The starting design was a helical minibinder of 66 residues, modelled against a SnoaL-like domain-containing protein. All structures and effects described here were computed, and none rests on a binding measurement.

Target sequence: MTMTGLDAWYGYMKSHDLGALRELLHPDAVFESPVVHTPQRGRDITFKYLASAEKVLGGPGFKYVGEWRNATGAVLEFENEIDGIKLNGVDIITFDDSGLITHFKVMVRPLKAINLLHRLMGEQLAAMSKPS

Starting binder sequence: NPEEEEKERNLALIISYQFQFEEKAAENPGITDGDERRFDELFQEAAAHPDSEEAIRALLDFLKSL

A model of the two together, with the target as the first chain:
């Protein structure tokens, strides 16, 4: 369960394939942002958040630097640097018995990084809301 | 599929309004717990029905009123 789901998550992180990302998510997946208080419920909204995060965080500076796991999930510590601002955070991921993501929570430090992510994610989501 | 593409765009728009609300709430001490609950109600309705122009409009109108 954790091994299968986590392997699939790392596969997505390597491939950047948004189709693979959608297939990883349980229909009732919940996303918790480091900047928005209210949990976001449903696969479609979770996918939109993660796809937007891929655009904002997915550059060559991103790396996982730590991993803790148990039977139902994992905590993955990451580092990045964007616009000269260093950020450090964790992805806290829960999987169901089939390896689908049921919960994805992100926490970030420091304050500058939180403010940067708020701005960049908002801009990315606004851009994605427009016809191509 | 144009209908699915529009729903995807609308969902991104709805989430962007959530980001704007968080910014307003951080900057404006006049925004109350009641305002947050009302925003959350309208947000959840719009997110559940991203094809509803009415739900999206109601969310935007409330956001602008703050």
């Amino acid at each position: 369960m954790t091994m299968t789901g986590l392997d699939a998550w790392y596969g997505y992180m390597k491939s950047h394939d948004l189709g693979a990302l959608r297939e990883l998510l349980h229909p009732d997946a919940v996303f918790e942002s480091p900047v928005v208080h209210t949990p976001q419920r449903g696969r479609d909204i979770t996918f939109k958040y993660l796809a937007s995060a891929e655009k904002v965080l997915g550059g060559p500076g991103f790396k996982y630097v730590g991993e803790w796991r148990n039977a139902t999930g994992a905590v993955l510590e990451f580092e990045n640097e964007i616009d000269g601002i260093k950020l450090n955070g964790v992805d806290i991921i829960t999987f169901d018995d089939s390896g689908l993501i049921t919960h994805f929570k992100v926490m970030v430090r420091p304050l500058k990084a939180i403010n940067l992510l708020h701005r960049l994610m908002g801009e990315q989501l606004a851009a994605m809301s427009k016809p191509s | 599929n144009p209908e699915e593409e529009e729903k995807e765009r609308n969902l991104a728009l709805i989430i962007s309004y959530q980001f704007q609300f968080e910014e307003k709430a951080a900057e404006n001490p006049g925004i109350t717990d009641g305002d947050e609950r009302r925003f959350d109600e309208l947000f959840q309705e719009a997110a559940a029905h991203p094809d509803s122009e009415e739900a999206i409009r109601a969310l935007l109108d409330f956001l602008k009123s703050l």

The binder's first helix made most of the interface. Its Leu11, Ala12 and Ile15 lay across a target surface formed by Asp44, Ile45, Lys48, Tyr49, Leu125, Met128 and Ser129. Binder Phe19 sat in a pocket lined by target Val35, Val36, Tyr49, His118, Met121, Gly122 and Leu125. From the binder's second helix, Asp40 and Phe43 reached the target loop carrying Thr38 and Gln40. Each variant was made from the best design so far, called the parent, and compared with it.

The first variant carried R9A and E23N, and predicted binding was reduced. Binder Arg9 had stretched along target Ser129, Lys130 and Pro131, whereas alanine reached only Ser129. Asn23 gained a hydrogen bond to target His118, but binder Phe19 lost its backbone hydrogen bond to that residue. Shortening position 9 may have been the cost, though the two replacements were not separated.

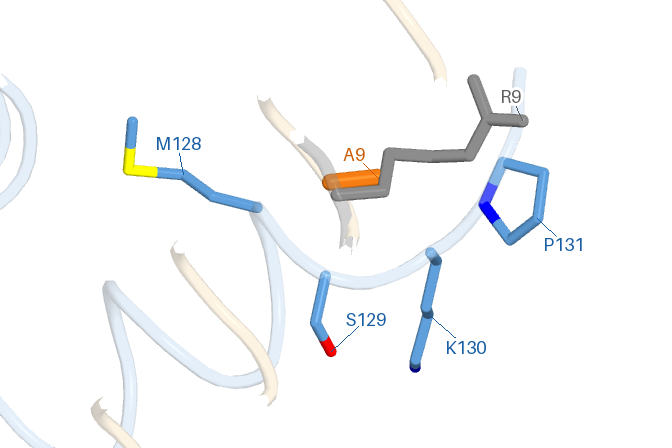
R9A, with the old side chain in gray, the new one in orange, and target Met128, Ser129, Lys130 and Pro131 in blue. Here and below, any dashes link polar atoms that lie close in one sampled model; the text goes by what most predictions agree on, which may be fewer bonds.

A12R with E22I was predicted to impair binding severely. The binder could not be placed reliably, leaving only the old contacts as a guide. Its Ala12 had been enclosed by target Lys48, Leu125, Met128 and Ser129, where arginine would plausibly be crowded and repelled by the lysine. Isoleucine also could not make the hydrogen bond from binder Glu22 to the backbone of target His37.

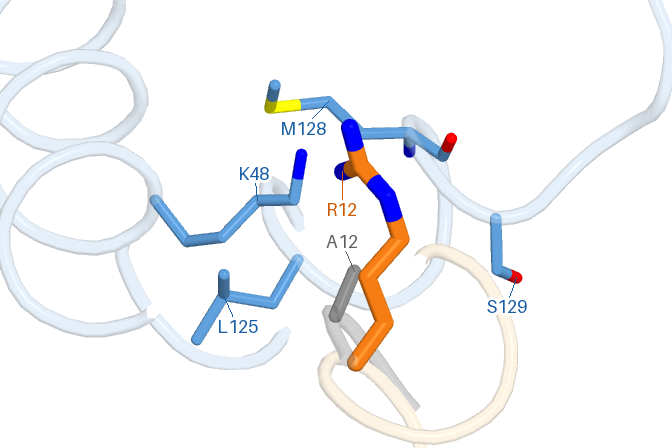
A12R beside target Lys48, Leu125, Met128 and Ser129.

A12E and D40Y made the design less likely to bind, by the model. Again the docking was uncertain. Glutamate could in principle pair with target Lys48, but it may have been too large for the alanine's space. Tyrosine meanwhile replaced a short aspartate that had hydrogen-bonded to target Thr38, so either replacement could have been responsible.

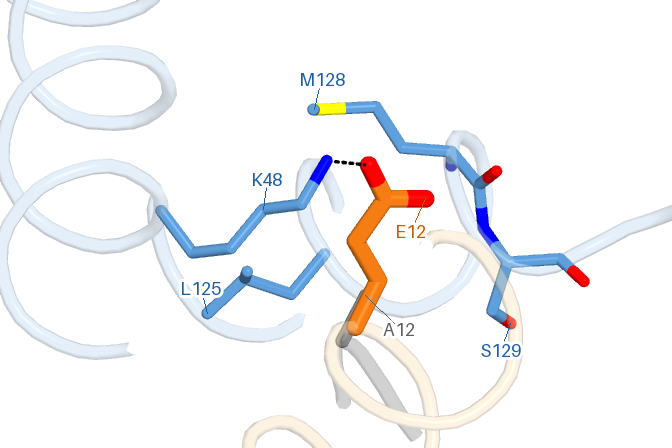
A12E with target Lys48, Leu125, Met128 and Ser129.

Combining A12L with I15W was expected to reduce affinity sharply. No dependable complex emerged. In the parent, binder Ile15 fitted among target Ile45, Lys48, Tyr49 and Leu125, one helical turn from binder Ala12. Both replacements were hydrophobic, which suggested a problem of volume: two enlarged side chains on one face could hold the helix away from the target.

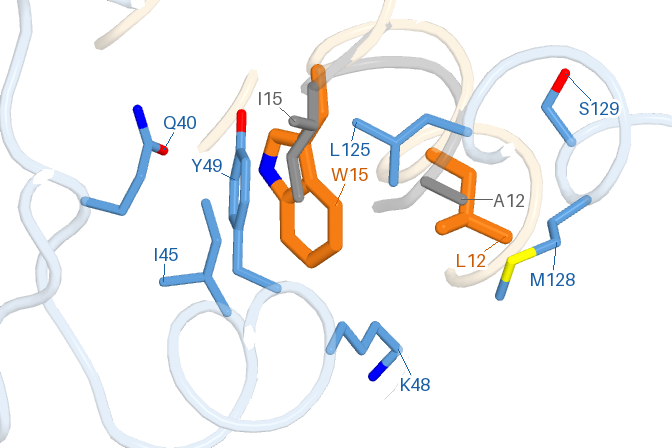
I15W and A12L among target Ile45, Lys48, Tyr49, Leu125, Met128 and Ser129.

With L11I and E23Q, predicted binding was essentially unchanged. Binder Ile11 kept the leucine's contact with target Ile45 and exchanged target Asp44 for Lys48. Gln23 rested against target His118 and hydrogen-bonded to it, where glutamate had only grazed it. The added bond brought no evident net benefit, and the parent was kept.

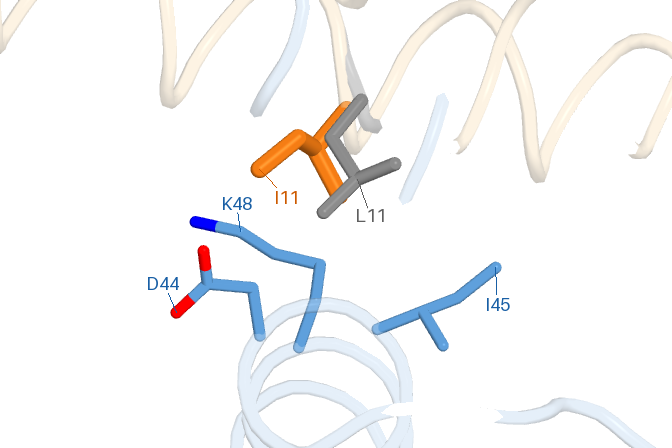
L11I next to target Asp44, Ile45 and Lys48.

The variant with F19A and F43N was predicted to impair binding. Alanine left the Phe19 pocket largely empty, retaining only faint contact with target Val36 and His118. On the second helix, Asn43 gave up the phenylalanine's packing against target Gln40 and Ile45. The vacated pocket was a plausible cause, but two aromatic rings had been removed together.

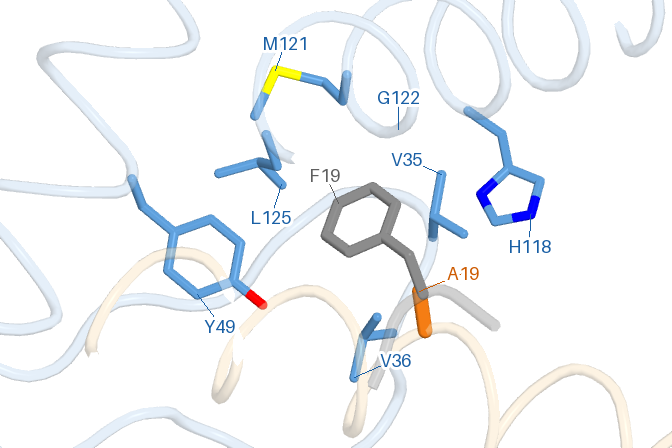
F19A amid target Val35, Val36, Tyr49, His118, Met121, Gly122 and Leu125.

A12I and I15F left the design far less likely to bind, by the model. It had no well-defined position on the target. As with leucine and tryptophan at these binder positions, nonpolar bulk had been added facing target Lys48 and Leu125. Crowding was again the simplest inference, although the share belonging to each position remained unknown.

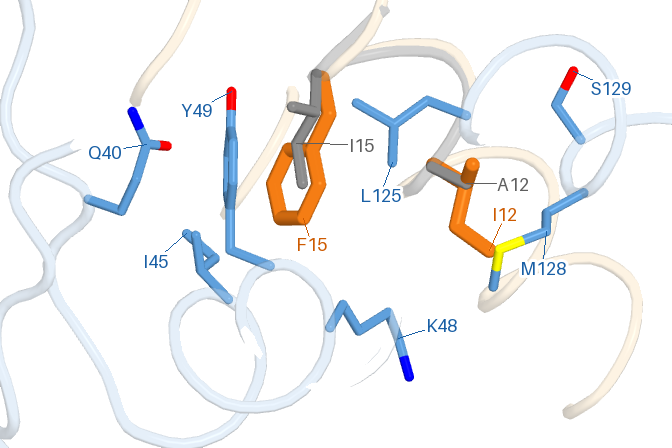
I15F and A12I facing target Ile45, Lys48, Tyr49, Leu125, Met128 and Ser129.

For L11Q with E22A, predicted binding was reduced. Binder Gln11 met target Lys48 but lost the leucine's contacts with target Asp44 and Ile45. Ala22 was too short to settle against target Val36 and had no side-chain group to bond to the backbone of target His37. New hydrogen bonds from binder Gln18 and Gln44 to the same target loop apparently did not make up for the lost packing.

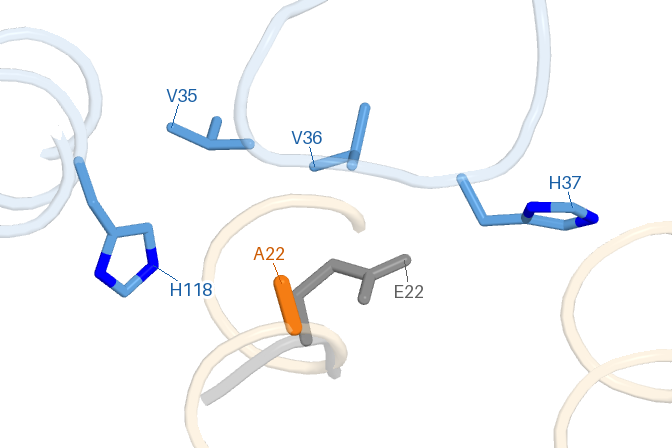
E22A near target Val35, Val36, His37 and His118.

E8W together with F19T was expected to reduce affinity. The modelled arrangement was too uncertain to yield new contacts. Tryptophan removed the charge that had let binder Glu8 form salt bridges with target Arg22 and Lys48. Threonine, like alanine before it, was probably too small to fill the pocket around binder position 19.

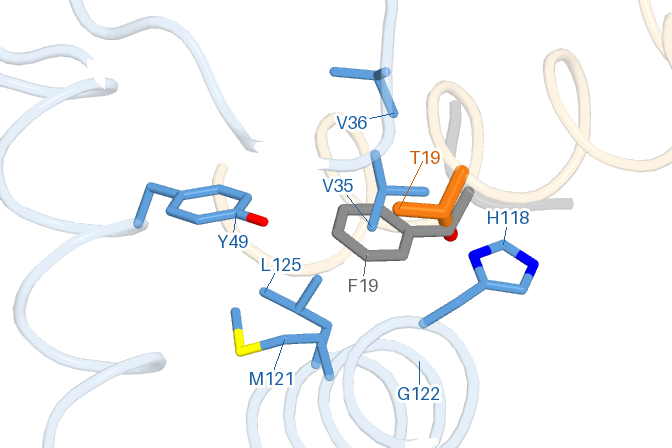
F19T with target Val35, Val36, Tyr49, His118, Met121, Gly122 and Leu125.

The next variant carried I15L and F19H, and predicted binding was greatly improved. Binder Leu15 kept all the isoleucine's neighbours and also reached target Gln40, with a different shape but no added volume. His19 occupied the phenylalanine's pocket, losing target Leu125 but forming hydrogen bonds to target Tyr49 and His118, including the latter's backbone. A flat ring with polar nitrogens seemed well matched to a pocket that mixed hydrophobic walls with hydrogen-bonding groups. Binder Lys7, Leu11 and Gln18 also gained contacts. Neither replacement could be credited alone, and both were carried forward in the new parent.

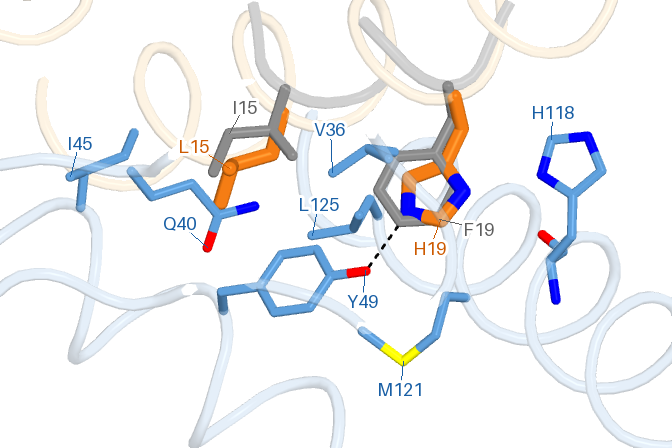
F19H and I15L among target Val36, Gln40, Ile45, Tyr49, His118, Met121 and Leu125.

E8M and E22V left predicted binding about level with this parent. Binder Met8 traded a salt bridge to target Lys48 for packing against target Asp44, Phe47 and Lys48. Val22 lost the hydrogen bond to the backbone of target His37, stayed against target Val35 and Val36, and reached His118. Nonpolar contact may have compensated for the polar bonds. Neither replacement was retained.

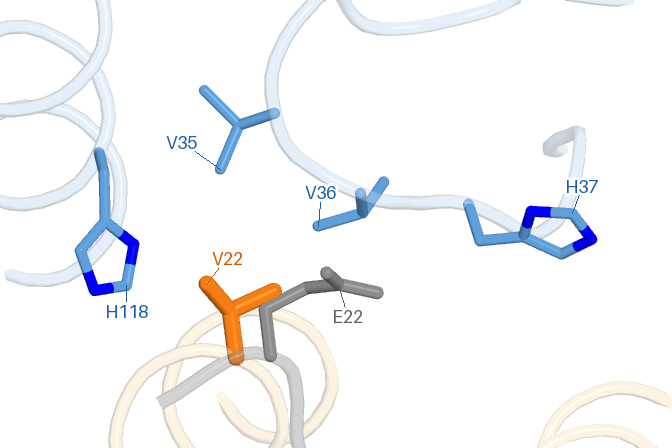
E22V beside target Val35, Val36, His37 and His118.

Pairing E4F with E22V had no appreciable effect on expected affinity. Binder Glu4 had made no lasting contact, and the phenylalanine only brushed target Arg22, so the ring probably buried little surface. Val22 again lay against target Val35, Val36 and His118.

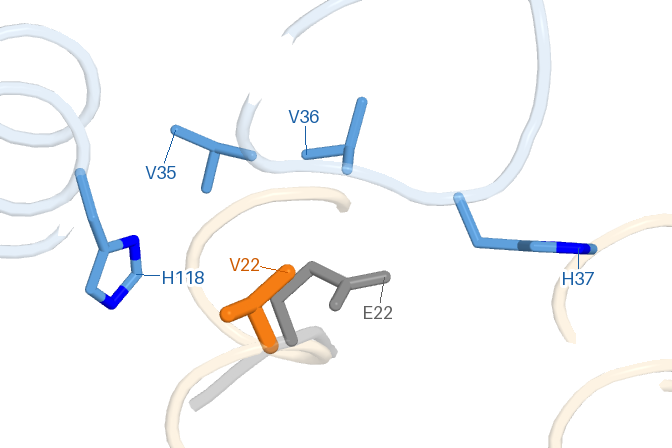
E22V with target Val35, Val36, His37 and His118 around it.

With E22V and R57Q, the design was about as likely to bind as the parent, by the model. Position 57, on the binder's third helix, made no sustained contact as either arginine or glutamine. This variant therefore came close to isolating Val22, and suggested that its contact with the target's valines and His118 was worth roughly as much as the glutamate's interactions.

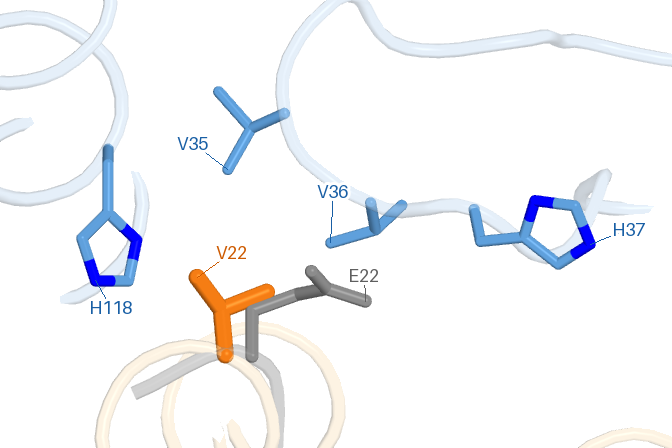
E22V facing target Val35, Val36, His37 and His118.

When E22V was combined with A26Q, predicted binding was again unchanged. Binder Val22 repeated its earlier contacts. Gln26 extended toward target Asn115 and His118, which the alanine had not engaged, but only skimmed them, apparently too lightly to matter. The parent kept Glu22 and Ala26.

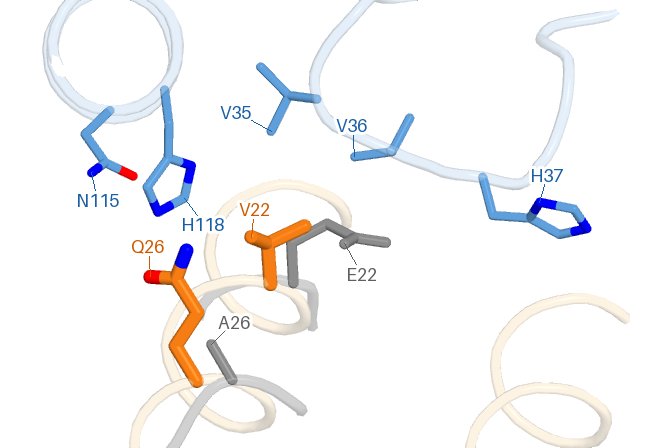
E22V and A26Q near target Val35, Val36, His37, Asn115 and His118.

L13S with F43S was expected to enhance affinity. Binder Leu13 had rested on target Ser129, and Phe43 on target Thr38, Gln40 and Ile45, while the serines kept only marginal contact with Ser129 and Thr38, respectively. These local losses did not explain the result. Elsewhere, binder Phe21 came against target His37, Glu22 gained a hydrogen bond to that histidine, and Gln18 exchanged a hydrogen bond to the backbone of target Thr38 for packing against it. The smaller side chains may have let the binder settle differently along this loop. Both serines were carried forward in the new parent.

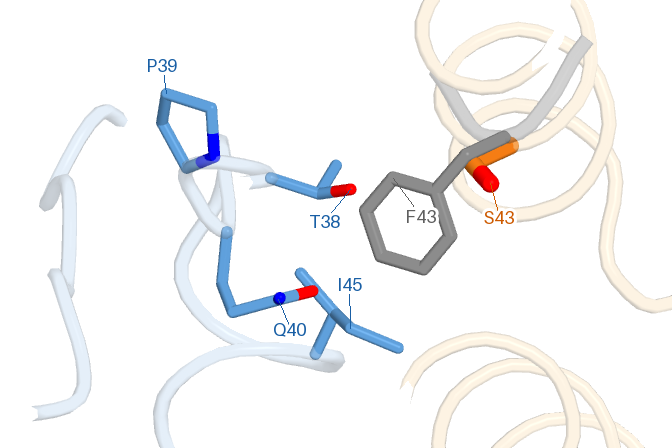
F43S beside target Thr38, Pro39, Gln40 and Ile45.

R9V and F21Q were predicted to impair binding heavily. No trustworthy placement was obtained. Valine lacked the reach that had let binder Arg9 follow target Ser129, Lys130 and Pro131, and glutamine removed the ring that had lain against target His37. The result agreed with the earlier variant containing R9A, although in both cases a second replacement could have contributed.

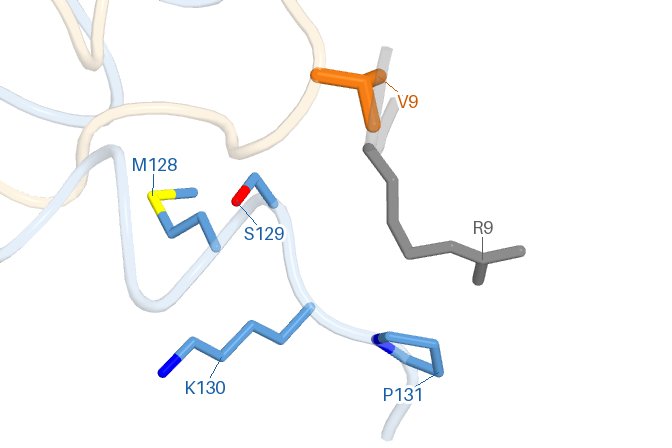
R9V, with the variant laid onto the parent's pose, beside target Met128, Ser129, Lys130 and Pro131.

With S13H and D40H, predicted binding was greatly reduced. Binder His13 gained packing and a backbone hydrogen bond at target Ser129. His40 kept the aspartate's hydrogen bond to target Thr38 but lost the one to His37. That target histidine also lost its contact with binder Phe21 and a hydrogen bond from Glu22, while gaining one from binder Glu36. Disruption around target His37 was a plausible cause, but a penalty for restoring bulk at binder position 13 could not be excluded.

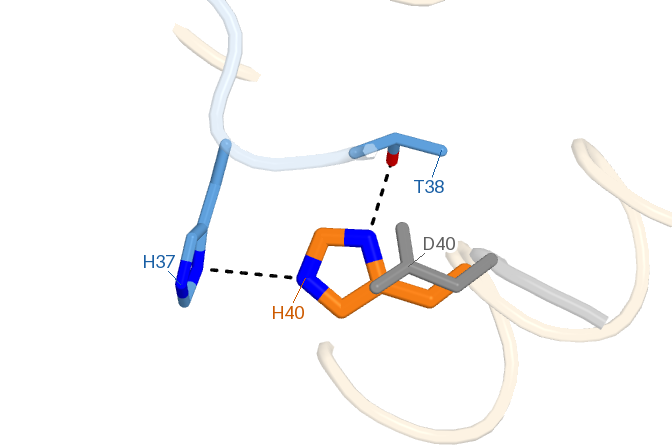
D40H next to target His37 and Thr38.

The best design overall carried L13S, I15L, F19H and F43S. Its predicted binding was greatly improved over the start, and its interface was modelled with confidence.

Final binder sequence: NPEEEEKERNLASILSYQHQFEEKAAENPGITDGDERRFDELSQEAAAHPDSEEAIRALLDFLKSL

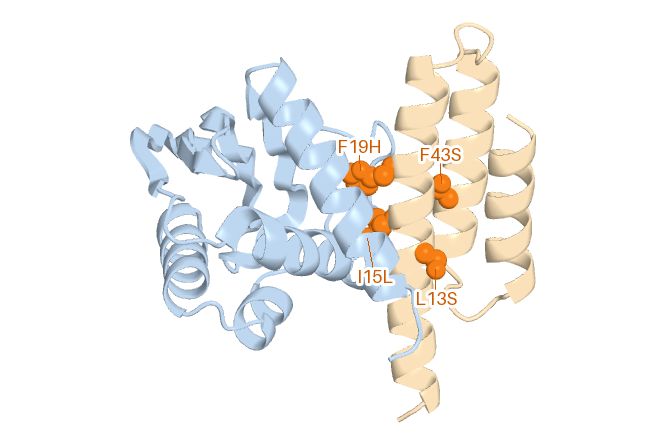
The whole final complex, with the target in pale blue, the binder in pale orange, and side chains that differ from the start as orange spheres.

For this target, the predictions favored a closely seated first helix, with binder positions 11, 12, 15 and 19 at the core of the interface. Position 19 was best served by a ring, with histidine able both to fill the pocket and to hydrogen-bond to target Tyr49 and His118. It did best together with leucine at 15, against target Ile45, Tyr49 and Leu125. Leucine or isoleucine suited position 11, and alanine suited 12. Every variant that enlarged position 12, put an aromatic residue at 15 or removed the ring at 19 had reduced predicted binding, though each carried a second replacement.

Around that core, the predictions favored keeping the binder's long Arg9 beside target Ser129 to Pro131, and its Phe21 and Asp40 at target His37, with the aspartate also bonded to target Thr38. Position 22 accepted glutamate or valine in the parent where valine was tried. Serines at 13 and 43 were preferred as a pair over the larger hydrophobic residues, and added peripheral contacts at binder positions 4, 23 and 26 brought no predicted gain.